# Fitting a minibinder to a yeast DUF336 protein

The surface this binder covers on a DUF336-domain-containing protein from Saccharomycetales runs from the target's N-terminal stretch, across neighboring helices, to a cluster of loops. It mixes exposed hydrophobic side chains with acidic and basic ones. The binder has 63 residues, arranged as two helices and a C-terminal tail.

Target sequence: MGIDYELPVLNAQEEETIFPTFNADIAFDLGSCVRRLAQDHGPPVAIDITLASGQLMFHCSSKPGTNIDNQEWIKRKRATVLRFGRSSFYIGCKLRKDQRELEKAFFISEKEYCTHGGGLPIRVAGTEGVYAVLCVSGLRQDMDHELGIKAMKETIANIHL

Starting binder: SDKEELSEILQRILVRLHELDAEVRAAGGPGAKEIRKIIDKMADFVLKQLFKLAEDEDDDDRH

Modelled complex:
Amino acid sequence: MGIDYELPVLNAQEEETIFPTFNADIAFDLGSCVRRLAQDHGPPVAIDITLASGQLMFHCSSKPGTNIDNQEWIKRKRATVLRFGRSSFYIGCKLRKDQRELEKAFFISEKEYCTHGGGLPIRVAGTEGVYAVLCVSGLRQDMDHELGIKAMKETIANIHL
Amino acid sequence: SDKEELSEILQRILVRLHELDAEVRAAGGPGAKEIRKIIDKMADFVLKQLFKLAEDEDDDDRH
Repeated sequence: MGIDYELPVLNAQEEETIFPTFNADIAFDLGSCVRRLAQDHGPPVAIDITLASGQLMFHCSSKPGTNIDNQEWIKRKRATVLRFGRSSFYIGCKLRKDQRELEKAFFISEKEYCTHGGGLPIRVAGTEGVYAVLCVSGLRQDMDHELGIKAMKETIANIHL
Repeated sequence: SDKEELSEILQRILVRLHELDAEVRAAGGPGAKEIRKIIDKMADFVLKQLFKLAEDEDDDDRH
């Protein structure tokens, strides 16, 4: 269930999580940050960082107990981020605010797309488009989203140019 | 249950903390960065409590 966010809040989160640079080292740091944040409390989560091209950069479970259904959630969340250029939670909150449904609004299948929180675009400063997608699956949708946002902010803060 | 009520209250608090953070960010000015740090620490604490409560939650709500 979870509680929807106001769209300006989600916009601010996306504006504050633009990476100054991104590469395999940063993908490892980001994925490891999500894992660390999710280890002490709560259910296990699956964590995935995949380039827009489809290249897998990072995938792990935070602790024992994830399953194949987490990977199916990741696939649909990633598809939504790549299609719309926005977090999966943003698209879901916007659809609910507008009282629209994904399939009718965009003529796409819920078998391939979802608007549950936990899909987050990785953008790089000075470039257009989505470079990669962080997906988190295993919590309520707002918590999957928040975990990703927190990890992105911490990782960005530790990048030195 | 009491845990479900607390979880709902904590979710509302988290959303309101994000809203306040966005307002402080937009306003800017002296002390805004320090205020936002305090809001961020509060949000982190709330999120941690939500993680603890999630251990007892129904699998049907997990995605």

All structures and binding outcomes here are computed, not measured. Each variant is built on and compared with the parent sequence, the best design up to that point. Substitutions always refer to the binder.

## F51->L

All told, the F51->L variant is predicted to bind the target more strongly. On the second helix, F51 rests against target H41, L139, M143 and L147 and makes a backbone hydrogen bond with G42. Leucine keeps all of this except the L147 contact, while binder D44 settles against target K150. A smaller hydrophobic side chain may fit this spot more comfortably. This variant becomes the parent sequence.

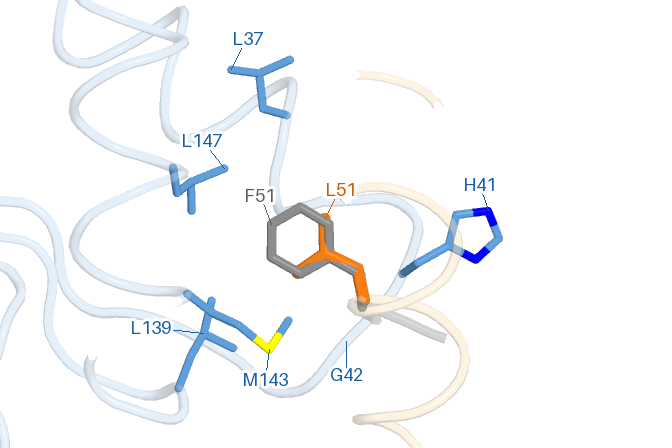
F51->L near target H41, L139, M143 and L147, with the old side chain in gray, the new one in orange and target residues in blue. Each close-up shows one of several predicted models, with close polar atoms joined by dashes; the text counts only contacts that most of the models share.

## E57->M

Our model suggests that E57->M has little effect on recognition of the target. In the tail, E57 forms a salt bridge with target R140, whereas methionine lies against R140 and L139. Binder V15 and D61 also lose contact with target I3 and R140, respectively. The gains and losses appear to cancel, and the parent sequence stays.

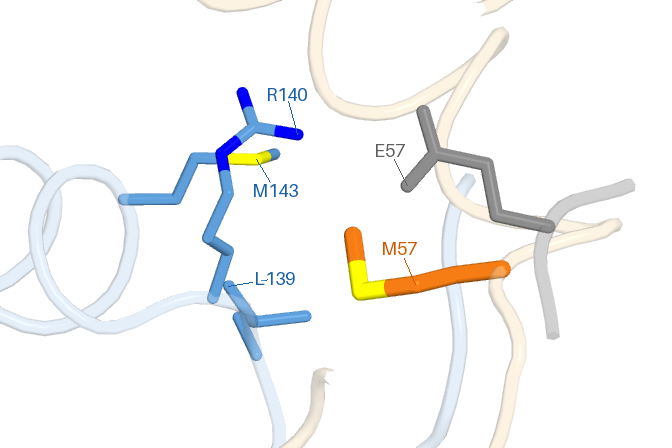
E57->M beside target L139, R140 and M143.

## L50->V/L51->Q/D61->V

The L50->V/L51->Q/D61->V variant should bind the target far less tightly than the parent sequence. The binder adopts a different pose. On the second helix, V50 no longer reaches target M143, and Q51 gives up leucine's contacts for a backbone hydrogen bond to R140. In the tail, V61 only grazes the loop around target R140. Shortening one leucine and making its neighbor polar probably undermines a hydrophobic anchor, though the three effects cannot be separated. None is kept.

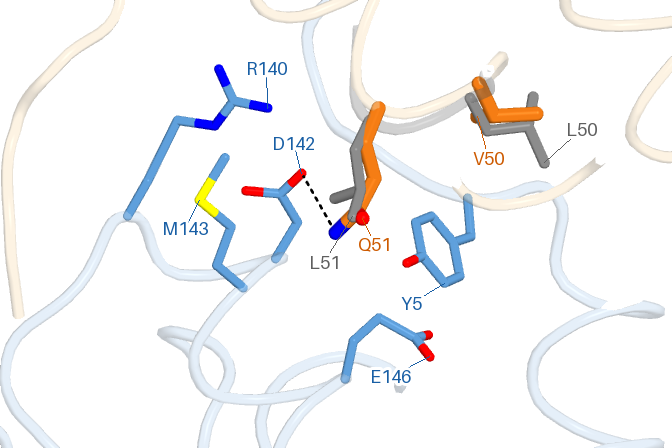
L51->Q and L50->V near target R140, M143 and E146, with the old binder overlaid on the new pose.

## D44->S

Given D44->S, the model would expect binding that is essentially unaltered. D44, on the second helix, leans against target K150 and forms a salt bridge with it. Serine offers a hydrogen bond instead, so a neutral polar partner seems sufficient for this lysine. The parent sequence keeps D44.

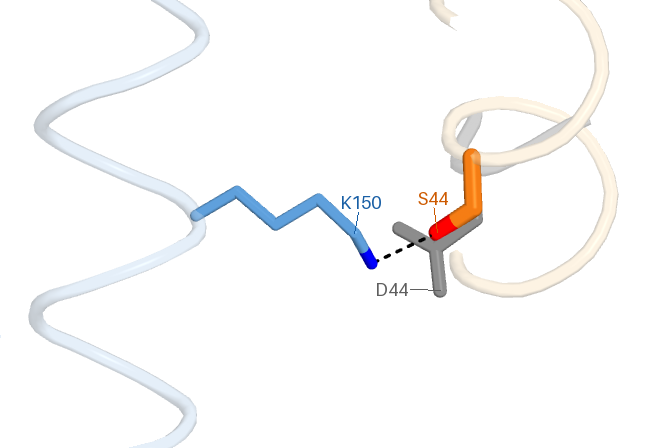
D44->S next to target K150.

## R25->F/K52->N

Basically, R25->F/K52->N pushes predicted binding downward. R25, on the first helix, forms salt bridges with target E15 and E16, which phenylalanine cannot replace. On the second helix, N52 hydrogen-bonds to target H41 where lysine rested against it, and binder L51, E55 and D61 each shed a contact. Losing a positive charge beside the glutamates is a plausible cause, although position 52 may contribute. Both substitutions are dropped.

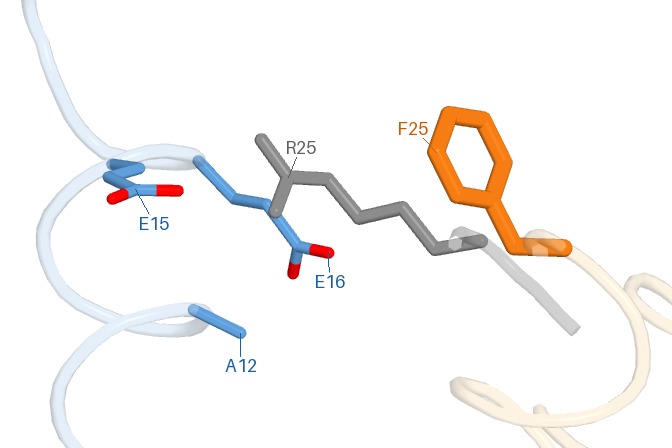
R25->F near target A12, E15 and E16.

## Q11->N/R25->K

All told, the Q11->N/R25->K variant binds the target more strongly in the model. Both positions are on the first helix. Like glutamine, N11 touches target I3 and hydrogen-bonds to its backbone, but it adds a hydrogen bond to D142. K25 retains the salt bridge to target E16 while letting go of E15.

Elsewhere, binder R12 gains hydrogen bonds to the backbone of target G2 and D4, and binder L47 reaches target L147, while V15, L51 and D61 each lose a contact. A firmer hold on the target's N-terminus may explain the gain, though neither substitution is tested alone. Both enter the parent sequence.

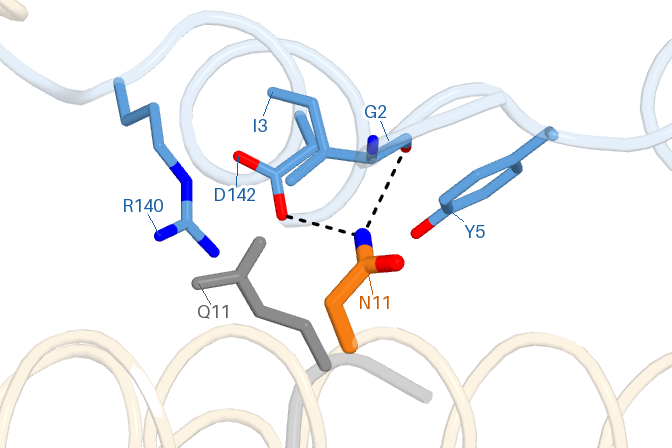
Q11->N among target I3, Y5, R140 and D142.

## R62->Q

Our model suggests that R62->Q leaves recognition of the target about the same. Arginine and glutamine both lie along target P43, G138 and L139, so this tail position does not seem to need a charge. The parent sequence retains R62.

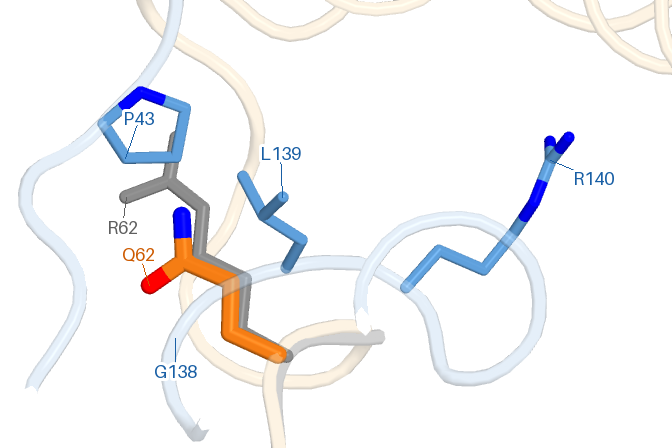
R62->Q against target P43, G138 and L139.

## H18->Y/E57->M/H63->V

The H18->Y/E57->M/H63->V variant should bind the target more tightly than the parent sequence. On the first helix, Y18 preserves histidine's contacts with target Y5, V9 and E146, including the hydrogen bond to E146, but loses the one to Q13. In the tail, M57 settles against target R140 and M143, which E57 by now only brushes.

At the C-terminus, V63 stays against target W73 and H116, losing a hydrogen bond to H116 and adding contact with Q141. Its backbone still bonds to target K77, S137 and L139. Better nonpolar contact could account for the improvement, but credit cannot be assigned, and E57->M alone was neutral earlier. All three are carried forward.

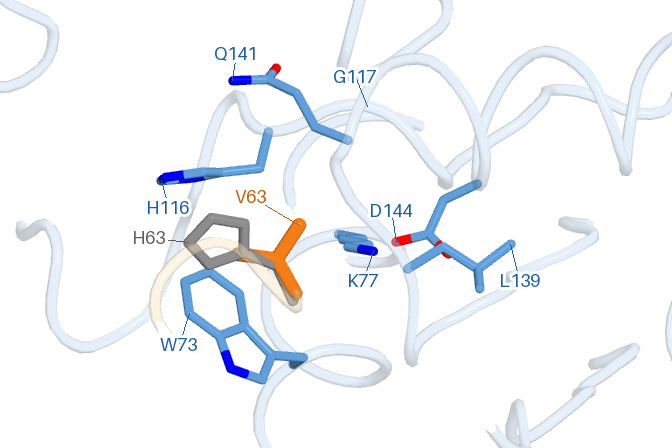
H63->V surrounded by target W73, K77, H116, L139 and Q141.

## K25->M/R36->E/R62->Y

Given K25->M/R36->E/R62->Y, the model would expect binding that is greatly diminished. K25 and R36, one on each helix, both form salt bridges with target E16, and neither replacement engages the target. In the tail, Y62 keeps arginine's contacts. Binder E19 and L51 pick up contacts, but R12 loses its bond to target D4. Stripping E16 of its positive partners is the likeliest explanation, and the variant is set aside.

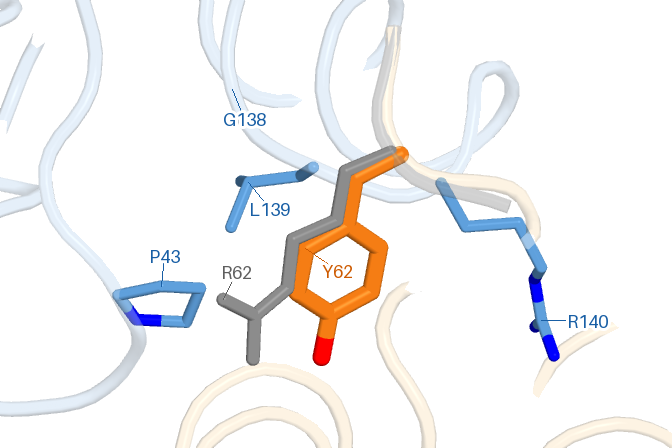
R62->Y alongside target P43, G138 and L139.

## S7->A/R16->E

Basically, S7->A/R16->E pushes computed binding sharply downward. On the first helix, S7 hydrogen-bonds to target R140 through both backbone and side chain, while alanine hardly meets it. Binder R12 also loses its bond to target D4. Position 16 makes no lasting contact in either form, so the lost serine bonds are the more visible cause, though reversing a charge could matter at a distance. The parent sequence stands.

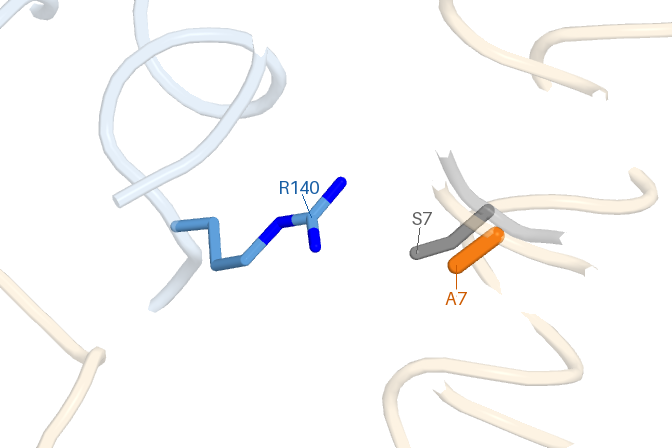
S7->A beside target R140.

## S7->A/V15->I/K41->E

All told, the S7->A/V15->I/K41->E variant is expected to bind the target much more weakly. A7 again forfeits the hydrogen bonds to target R140. On the first helix, I15 touches target Y5 just as valine does, and position 41 on the second helix stays out of contact. Binder N11 and R12 lose their backbone partners at target I3 and D4. Two large declines now share S7->A, which casts suspicion on it without isolating it. Nothing is kept.

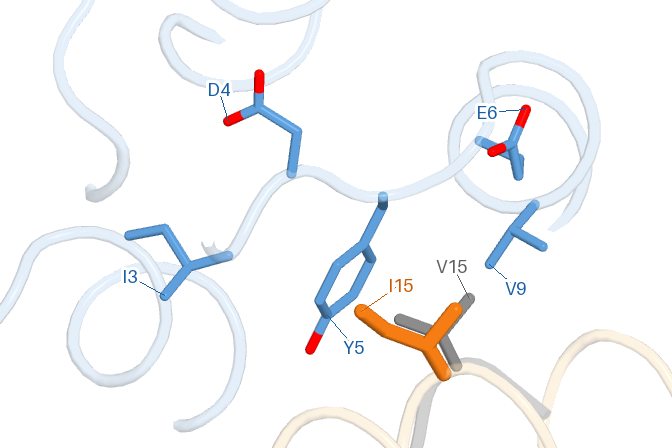
V15->I near target I3, D4, Y5 and V9.

## V15->I

Our model suggests that V15->I alone hinders recognition of the target. Contact with target Y5 persists, but the hydrogen bonds from binder N11 to target I3 and from R12 to D4 disappear again. The extra methylene may nudge the target's N-terminal stretch out of place. The decline is smaller than with all three substitutions, so S7->A or K41->E probably adds a cost. V15 stays.

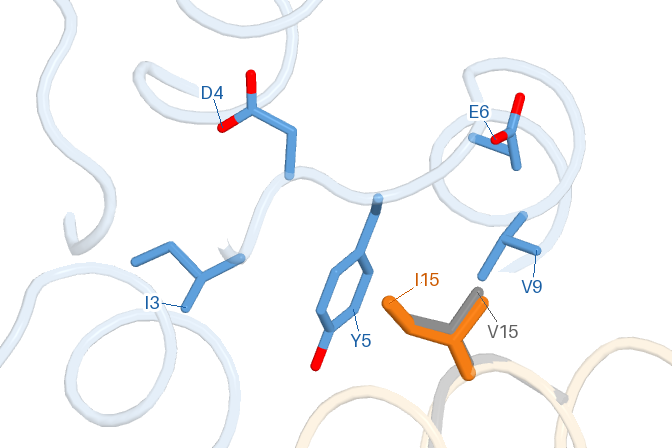
V15->I on its own, facing target I3, D4, Y5 and V9.

## N11->A

The N11->A variant should bind the target less tightly than the parent sequence. Alanine still touches target I3 but cannot make asparagine's hydrogen bonds to the I3 backbone and D142. Binder R12 comes to rest on I3 and loses its bond to D4. The amide's value seems to lie in linking two separate parts of the target, and N11 is retained.

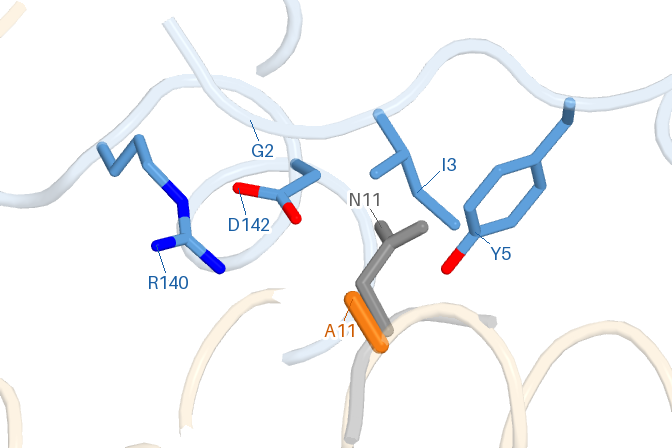
N11->A between target I3 and D142.

## N11->A/E19->K

Given N11->A/E19->K, the model would expect diminished binding. On the first helix, E19 sits near the similarly charged target E6, and lysine turns this into a salt bridge while also touching V9. However, A11 again lacks asparagine's hydrogen bonds, R12 loses target D4, and binder R36 loses its salt bridge to target E16. The new charge pair apparently cannot compensate, so neither substitution is adopted.

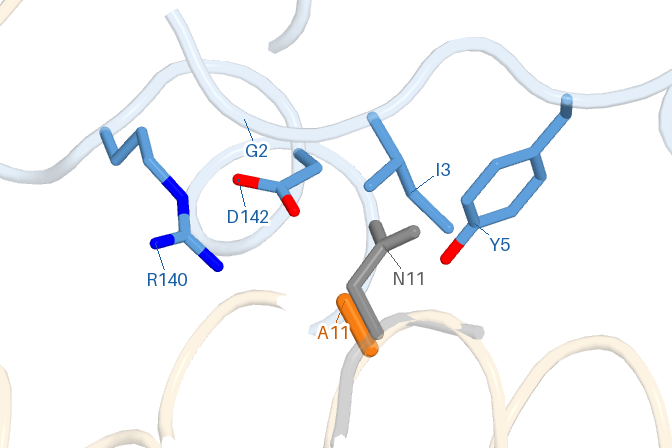
N11->A near target G2, I3 and D142.

## E19->K/D44->S

Basically, E19->K/D44->S leaves predicted binding where it was. K19 lies against target E6 and forms a salt bridge, while S44 again trades its salt bridge with target K150 for a hydrogen bond. Since D44->S was neutral earlier, the charge pair at E6 probably adds little, perhaps because water competes for it. The parent sequence is unchanged.

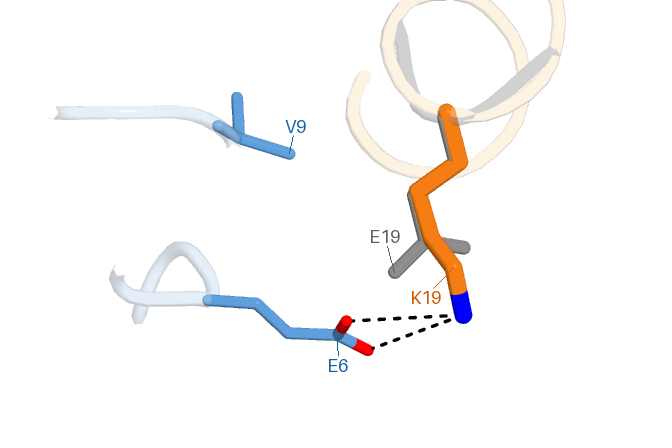
E19->K near target E6 and V9.

## E8->D

Our model suggests that E8->D hinders recognition of the target. Early in the first helix, E8 only skims target I3 and R140. Aspartate forms a salt bridge with R140, but binder S7 loses its side-chain hydrogen bond to that arginine, and R12 loses its bond to target D4. The new pairing may draw R140 away from a more useful arrangement. E8 stays.

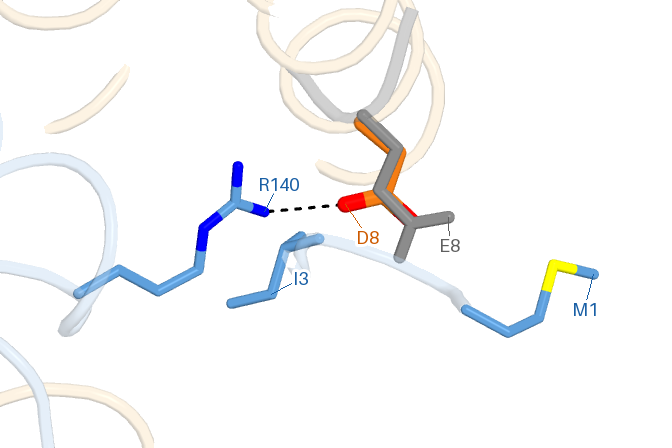
E8->D near target M1, I3 and R140.

## N11->A/R12->E/R62->N

The N11->A/R12->E/R62->N variant should bind the target less tightly than the parent sequence. A11 and E12 both touch target I3, but the first helix loses its hydrogen bonds to G2, I3, D4 and D142. In the tail, N62 gains hydrogen bonds to the backbone of target G138 and R140 and leaves P43, which binder A54 now contacts. N11->A is already unfavorable alone, so the other two effects remain uncertain. The variant is not kept.

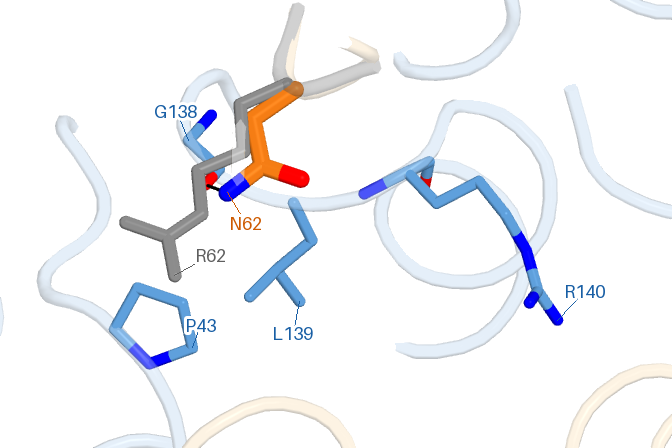
R62->N beside target P43, G138, L139 and R140.

## The resulting design

The best design combines Q11->N, H18->Y, R25->K, F51->L, E57->M and H63->V. It is predicted to bind far better than the starting binder, and its interface is modelled with confidence.

Final binder: SDKEELSEILNRILVRLYELDAEVKAAGGPGAKEIRKIIDKMADFVLKQLLKLAEDMDDDDRV

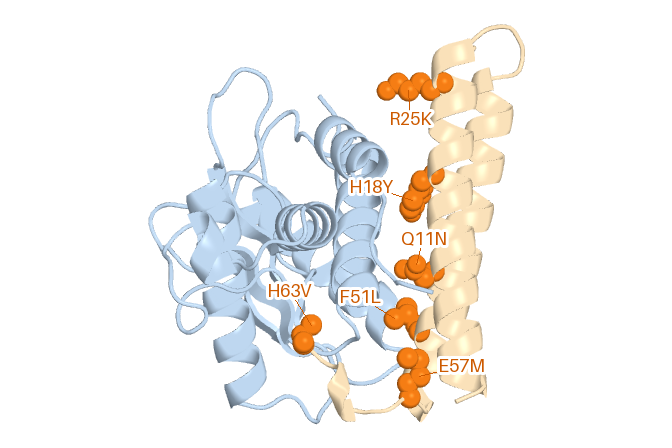
The final complex, with the target in pale blue, the binder in pale orange and side chains that differ from the start as orange spheres.

## What this target wants

The predictions favor precise hydrogen bonding from the binder's first helix: serine at 7 for target R140, asparagine at 11 for I3 and D142, and arginine at 12 for the backbone of G2 and D4. Compact valine at 15 and an aromatic residue at 18 cover target Y5. Positive side chains at 25 and 36 appear to suit target E16.

On the second helix, they favor leucines at 47, 50 and 51 over the patch formed by target L139, M143 and L147. The best tail places methionine at 57 and valine at 63, whose backbone bonds to the target. Position 44 tolerates serine, position 62 tolerates glutamine, and lysine at 19 brings no clear benefit.

The predictions argue against enlarging V15, shortening E8 or removing the amide at 11. Less certainly, because these changes come in combinations, they discourage losing the serine at 7, the positive charges around target E16 or the leucines at 50 and 51. A new salt bridge is no guarantee of better predicted binding, especially when existing hydrogen bonds disappear with it.